# A nanobody against a HEAT repeat protein

The target is a HEAT repeat-containing protein from Actinomycetes.

Target sequence: MTPEERDLVMDLAVGLGEGPTRTLDEVLAHFGESDGEALALRLLRDAMERQDADDVEMALILHAAADASAEEFLEPLIELFPADWHREYEDIVWMLGRLRSPRTVPTLALATRWVPEYLDWDENRALAVKAIWALGAIPGPEAQEALEGLRDNENEIIRENAVKQLTRRGEL

Starting nanobody, numbered sequentially along the chain: EVQLQASGGGLVQAGGSLRLSCAASRSLDSMKQMGWYRQAPGKQRELVASISYDGLTDYPDSVKGRFAISRDNAENTVYLQMNSLKPEDTAVYYCNTRLTRRLQFWGQGTQVTVSS

Computed backbone of the complex, before any changes:
């Protein structure tokens, strides 16, 4: 994306107490598109091909602004998550978690073990906690097994959150 | 494009309780996180409660145990229950929703004043 195009996507974001300075339709019209989900997916794939971390964020902003489904994003986001050149791991965990799909379990389990370099000093393990809570919401044995494996984790925060999710699942 | 409508502010005596409401124009399930912030005169805005789409809550030590955030997906509304209020809790309270790391929307503030 050009700097001007990034600025347009950022106009969907606002400061305190103000509405956005542009509507989604105005931004889509600039790109010659009428489908926000389709545009976001195209921009994400372009950014991934170029390994452009800033453009990945712009694509995720556009996807969220469009209130788009994450269904078409499932495979690209699974591919993107383990890459080391972007900073969108927490947003990816959220997007995968809201799908509530067993297909996301291997990626979410990885997120419970992996600490990206820019989060290395986060002793509260926010990424791992978010992944554990996402696993807790996914039906089926794959998520259950992943959570069970975390009960013996060396980190107390991880153990406590895994037990909490296993408890919530047992109250079905 | 998320509109947030905050209400429930007012004047209350120290030790009292107050409940703030924040109605959202979009399903709460499409929001990564919702929260309440406050800003007292001459101070920076600070987070006082957050809740994720999956129910994970967070509170700073200054309000932990006194404030409780909750959500009602059917009403598209997030609540802040404030108990044991102190004069130091006097501020304008803002609700916020975050859709990505940097895409967020703010409601207009509601004044909370705690008299000693």

All structures and binding outcomes here are computed predictions, not assay measurements.

## The loops around target Trp94 and Trp133

Round 1 makes p.Lys32Arg/p.Tyr53Phe in the binder. Lys32, in CDR1, forms a salt bridge with target Asp91 and lies against Trp94, near the like-charged Lys130. Tyr53, in CDR2, rests on target Trp94 and Arg98. Predicted binding gets better, and this design becomes the running best. Arg32 keeps the lysine's contacts, while Phe53 trades target Arg98 for Arg100. These small differences do not explain the gain.

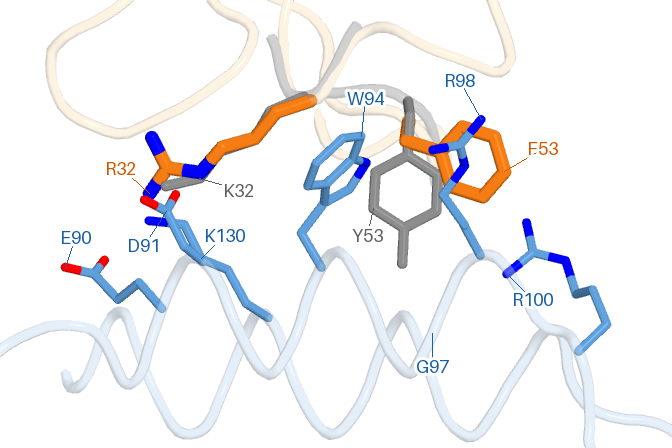
Close-up of p.Lys32Arg/p.Tyr53Phe near target Asp91, Trp94, Arg98 and Arg100, with old side chains gray, new ones orange and target residues blue. These views use one predicted model apiece and draw its polar contacts as dashes; the text follows the consensus of the predictions, so the two can differ.

Round 2 tries p.Arg32Leu/p.Asp54Leu. Arg32 pairs with target Asp91, while Asp54, in CDR2, pairs with target Arg100 and touches Trp133. Once these swaps are made, the modelled interaction is badly undermined. The pose shifts, and although the leucines still touch the target's tryptophans, both salt bridges are gone. Losing these polar partners together may be the cause.

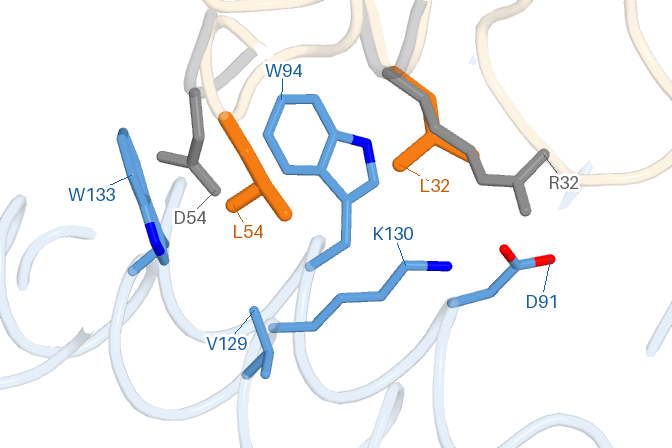
Close-up of p.Arg32Leu/p.Asp54Leu near target Asp91, Trp94 and Trp133, with the old binder overlaid on the new pose.

Round 3, p.Asp54Val/p.Arg101Ser, replaces the same aspartate and a CDR3 arginine that forms salt bridges with target Glu57 and Glu88. In this variant, the predicted interaction is greatly weakened. The binder sits differently, with Val54 on target Ile61 and Ser101 making no lasting contact. Serine, short and neutral, probably cannot serve this acidic patch.

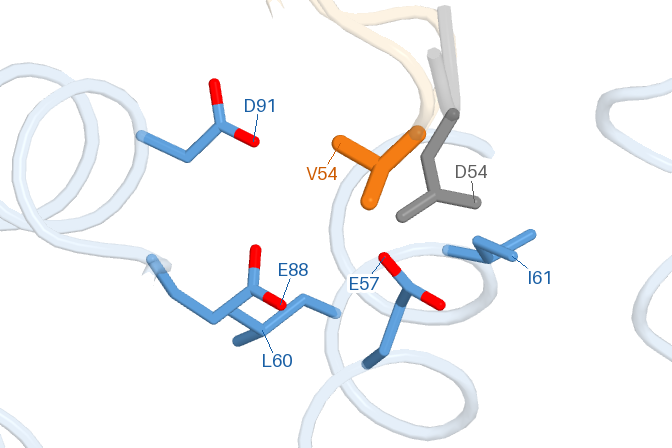
Close-up of p.Asp54Val near target Glu57, Ile61 and Glu88, with the old binder overlaid on the new pose.

Round 4 is p.Leu56Ile/p.Arg102Lys. Leu56, in CDR2, covers target Val129 and Trp133; Arg102, in CDR3, touches target Met10 and pairs with Glu57. The swaps appear essentially inconsequential for predicted binding and are not kept. Ile56 adds target Lys130 to its neighbours, and Lys102 retains the salt bridge. Each preserves its predecessor's chemistry, which likely explains the tolerance.

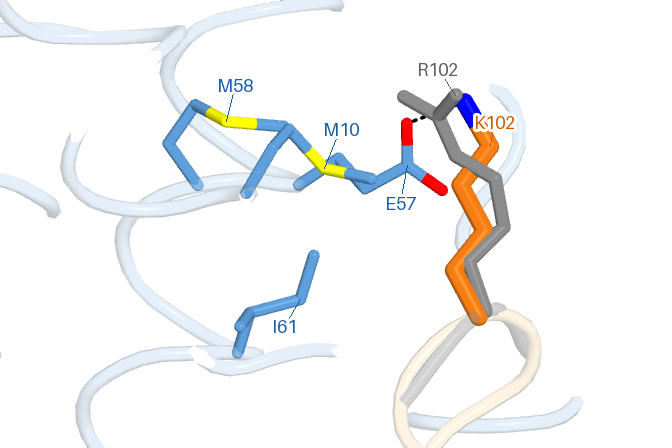
Close-up of p.Arg102Lys near target Met10 and Glu57.

Round 5 introduces p.Phe53Gln/p.Asp54Tyr, at neighbours that both reach target Arg100 and rest on Trp94 and Trp133, respectively. Here, predicted binding gets worse. Gln53 hydrogen-bonds to target Trp94, and Tyr54 spreads over target Trp133, Ala134 and Ala137. These contacts may not repay the loss of the ring at 53 and the salt bridge at 54.

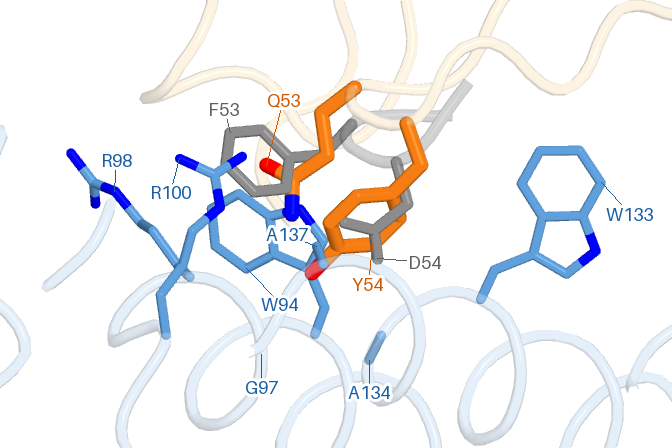
Close-up of p.Phe53Gln/p.Asp54Tyr near target Trp94, Arg100, Trp133 and Ala137.

## CDR3 and the surface around target Ala64

Round 6 makes p.Met31Phe/p.Leu103Val. Met31, in CDR1, only grazes target Trp94, whereas Leu103, in CDR3, nestles among target Leu12, Ala13, Ile61, Ala64 and Ala65. With these swaps, the computed interaction is severely undermined. Phe31 remains peripheral, and Val103 reaches only target Ala13 and Ile61. The shorter side chain probably underfills this hydrophobic site.

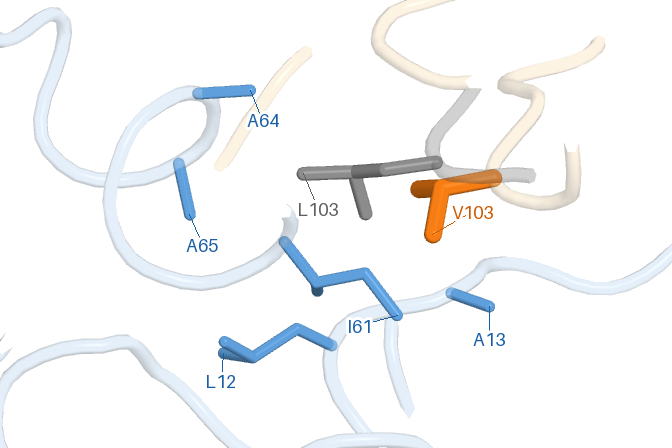
Close-up of p.Leu103Val near target Leu12, Ala13, Ile61, Ala64 and Ala65.

Round 7, p.Leu99Trp/p.Arg102Val, alters CDR3 where Leu99 touches target Ala64 and Arg102 pairs with target Glu57. The variant's predicted interaction is much weaker. No reliable binding arrangement emerges, so new contacts cannot be assigned. Added bulk at 99 and lost charge at 102 are both plausible causes.

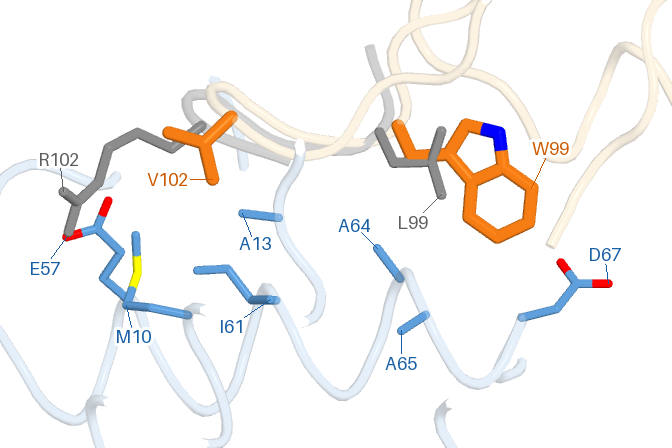
Close-up of p.Leu99Trp/p.Arg102Val near target Met10, Glu57 and Ala64.

## CDR1 and the target's charged residues

Round 8 tries p.Ser30Lys/p.Asp54Trp. Ser30 brushes target Asp67, Trp94 and Arg98, and Asp54 still pairs with target Arg100. The combination appears highly detrimental to predicted binding. Lys30 finds no steady partner, and the pose shifts, carrying Trp54 to target Glu57, Leu60, Ile61 and Asp91. Binder Arg26 loses its hydrogen bonds to the target backbone. The large indole may favor a competing, poorer placement.

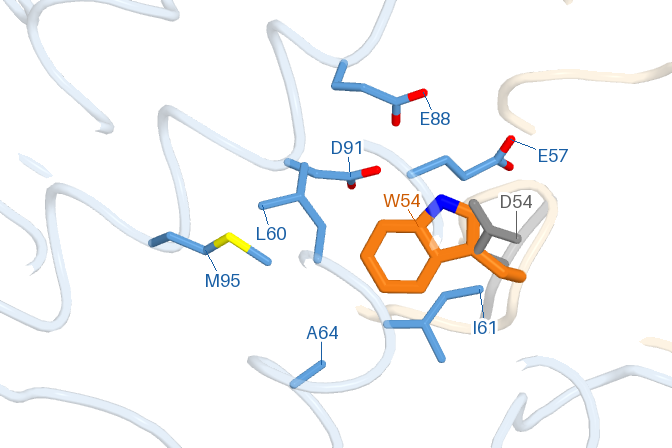
Close-up of p.Asp54Trp near target Glu57, Leu60, Ile61 and Asp91, with the old binder overlaid on the new pose.

Round 9 is p.Arg32Val/p.Leu99Tyr, at the residues facing target Asp91 and Ala64, respectively. Binding is predicted to get worse. Val32 touches target Trp94 but cannot bond to Asp91, and Tyr99 gains nothing beyond target Ala64. Binder Arg26 again loses its hydrogen bonds. As in round 2, a nonpolar residue at 32 may leave the target's carboxylate poorly satisfied.

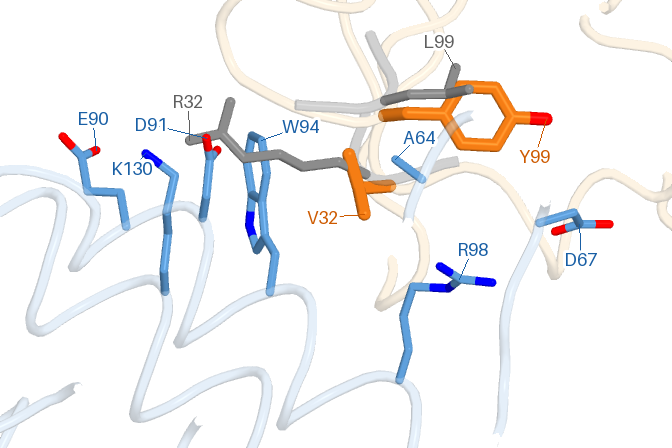
Close-up of p.Arg32Val/p.Leu99Tyr near target Ala64, Asp91 and Trp94.

Round 10 makes p.Arg32Gln/p.Arg101Lys. Arg32 pairs with target Asp91 but lies near the positive Lys130; Arg101 bridges target Glu57 and Glu88. Once both swaps are made, the modelled interaction is strengthened, giving a new running best. Gln32 hydrogen-bonds to both target Asp91 and Lys130, plausibly relieving repulsion while keeping a polar link. Lys101 retains the salt bridge to target Glu88, lies against Glu57 and adds a hydrogen bond to the Arg87 backbone. Either swap could supply the gain.

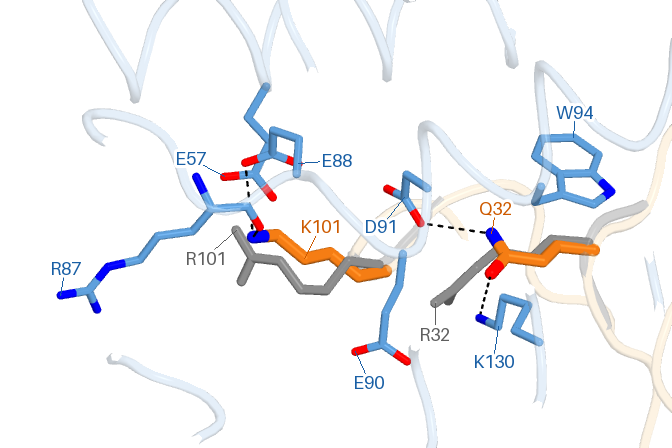
Close-up of p.Arg32Gln/p.Arg101Lys near target Glu57, Arg87, Glu88, Asp91 and Lys130.

Round 11 introduces p.Arg26Val/p.Lys101Asn. Arg26, in CDR1, hydrogen-bonds to the backbone of target Ala64 and Ala65 and touches Asp67; Lys101 holds the contacts just described. In this variant, the predicted interaction is sharply weakened. Val26 makes no stable contact, and Asn101 keeps only a bond from its backbone to target Asp91. As with serine, position 101 seems to miss both reach and charge, though the loss at 26 may contribute.

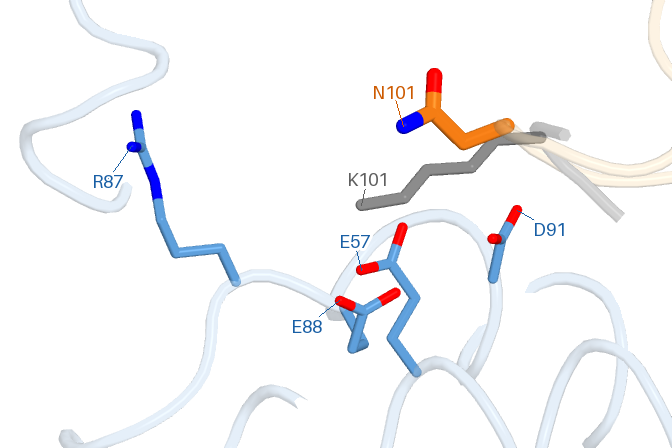
Close-up of p.Lys101Asn near target Glu57, Arg87, Glu88 and Asp91.

## Nonpolar contacts of CDR2 and CDR3

Round 12 tries p.Asp54Ile/p.Phe105Tyr. Asp54 now engages target Arg100, Trp133 and Arg168, while Phe105, in CDR3, rests on target Pro20. The pair appears very detrimental to computed binding. Tyr105 has no consistent partner, and a shifted pose puts Ile54 by target Glu57, Leu60, Ile61 and Asp91. Valine at 54 also ends up by target Ile61, so branching next to the backbone may suit this loop poorly.

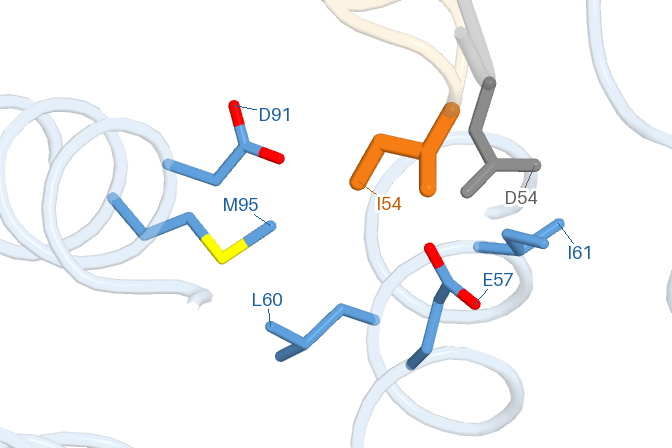
Close-up of p.Asp54Ile near target Glu57, Leu60, Ile61 and Asp91, with the old binder overlaid on the new pose.

Round 13, p.Arg26Tyr/p.Leu103Phe, replaces two residues that both contact target Ala64 and Ala65. Predicted binding stays about where it was, and neither swap is kept. The pose is different, with Tyr26 on target Trp94 and Trp133, and Phe103 on target Ala64, Trp94 and Met95. New aromatic contacts may offset the lost ones, so the tie does not show that these rings fit the original sites.

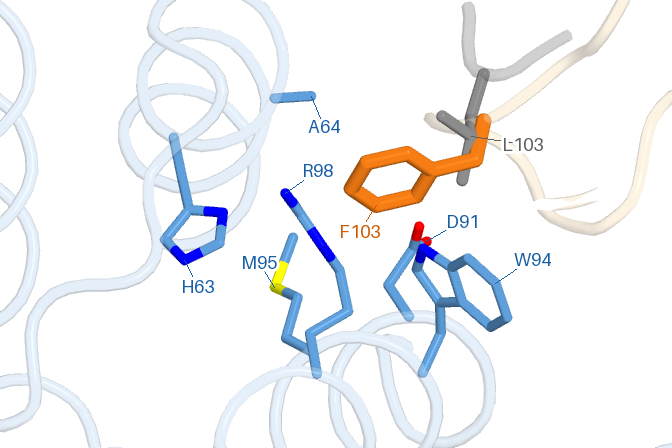
Close-up of p.Arg26Tyr/p.Leu103Phe centred on position 103 near target Ala64, Trp94 and Met95, with the old binder overlaid on the new pose.

Round 14 makes p.Phe53Tyr/p.Asp54Leu. Phe53 lies against target Trp94, Arg98 and Arg100, and Asp54 retains its salt bridge to target Arg100. With these swaps, the predicted interaction is strengthened, and the design becomes the running best. Tyr53 covers target Trp94, Gly97 and Arg98, while Leu54 sits on target Trp133 and Ala134. Hydrophobic packing apparently can replace the salt bridge. Leu54 also features in round 2, whose predicted loss may therefore reflect Leu32 or the different surrounding residues.

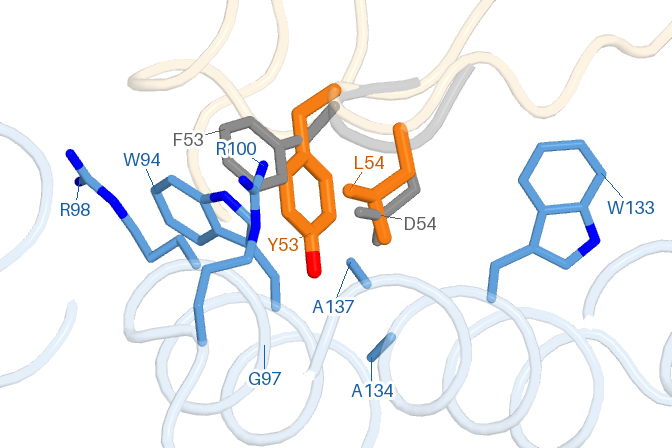
Close-up of p.Phe53Tyr/p.Asp54Leu near target Trp94, Gly97, Arg98, Trp133 and Ala134.

Round 15 is p.Asp29Ala/p.Leu103Ile. Asp29, in CDR1, has only a glancing contact with target Arg98, while Leu103 occupies the hydrophobic site around target Ile61. In this variant, the modelled interaction is far weaker. The binder adopts another pose, in which neither new residue holds a contact. Isoleucine matches leucine in size but branches earlier, like valine, so shape may matter at 103, although the swap at 29 could share responsibility.

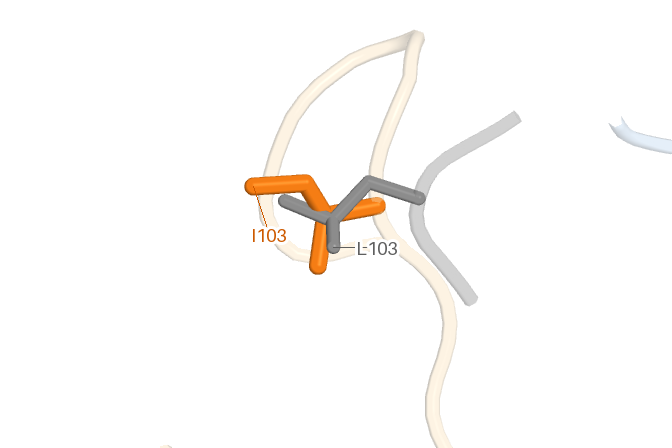
Close-up of p.Leu103Ile, with the old binder overlaid on the new pose and no target residues drawn.

## What the target favors

The overall best design comes from round 14 and carries p.Lys32Gln/p.Asp54Leu/p.Arg101Lys relative to the start, with Tyr53 restored. Its predicted binding is far better than the starting nanobody's, and its interface is modelled with confidence.

Final sequence: EVQLQASGGGLVQAGGSLRLSCAASRSLDSMQQMGWYRQAPGKQRELVASISYLGLTDYPDSVKGRFAISRDNAENTVYLQMNSLKPEDTAVYYCNTRLTKRLQFWGQGTQVTVSS

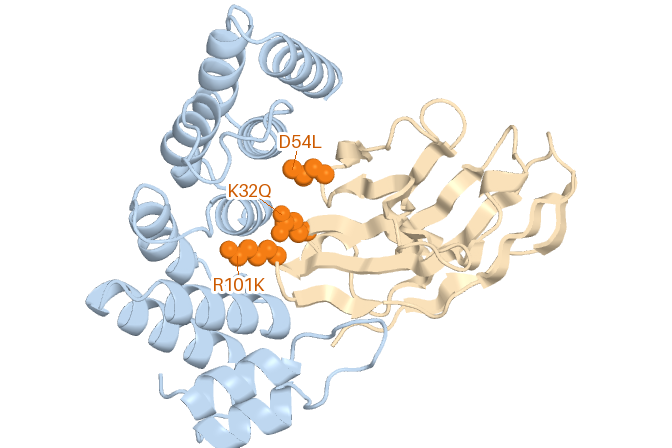
The whole final complex, with the target pale blue, the binder pale orange and side chains that differ from the start as orange spheres.

Because every round pairs two swaps, single-position preferences remain inferences. The predictions favor long, positive side chains at binder positions 101 and 102, facing target Glu88 and Glu57. They favor a polar residue at 32, such as glutamine, that can bond to target Asp91 without repelling Lys130. In this pose, binder Arg26 secures the backbone of target Ala64 and Ala65.

For packing, they favor an aromatic ring at binder position 53 against target Trp94, leucines at 54 and 56 on target Trp133, and leucine at 103 between target Ala13, Ile61 and Ala64. They argue against short neutral residues at 101 and 102, nonpolar residues at 32, large rings at 54 or 99, and valine or isoleucine at 54 or 103.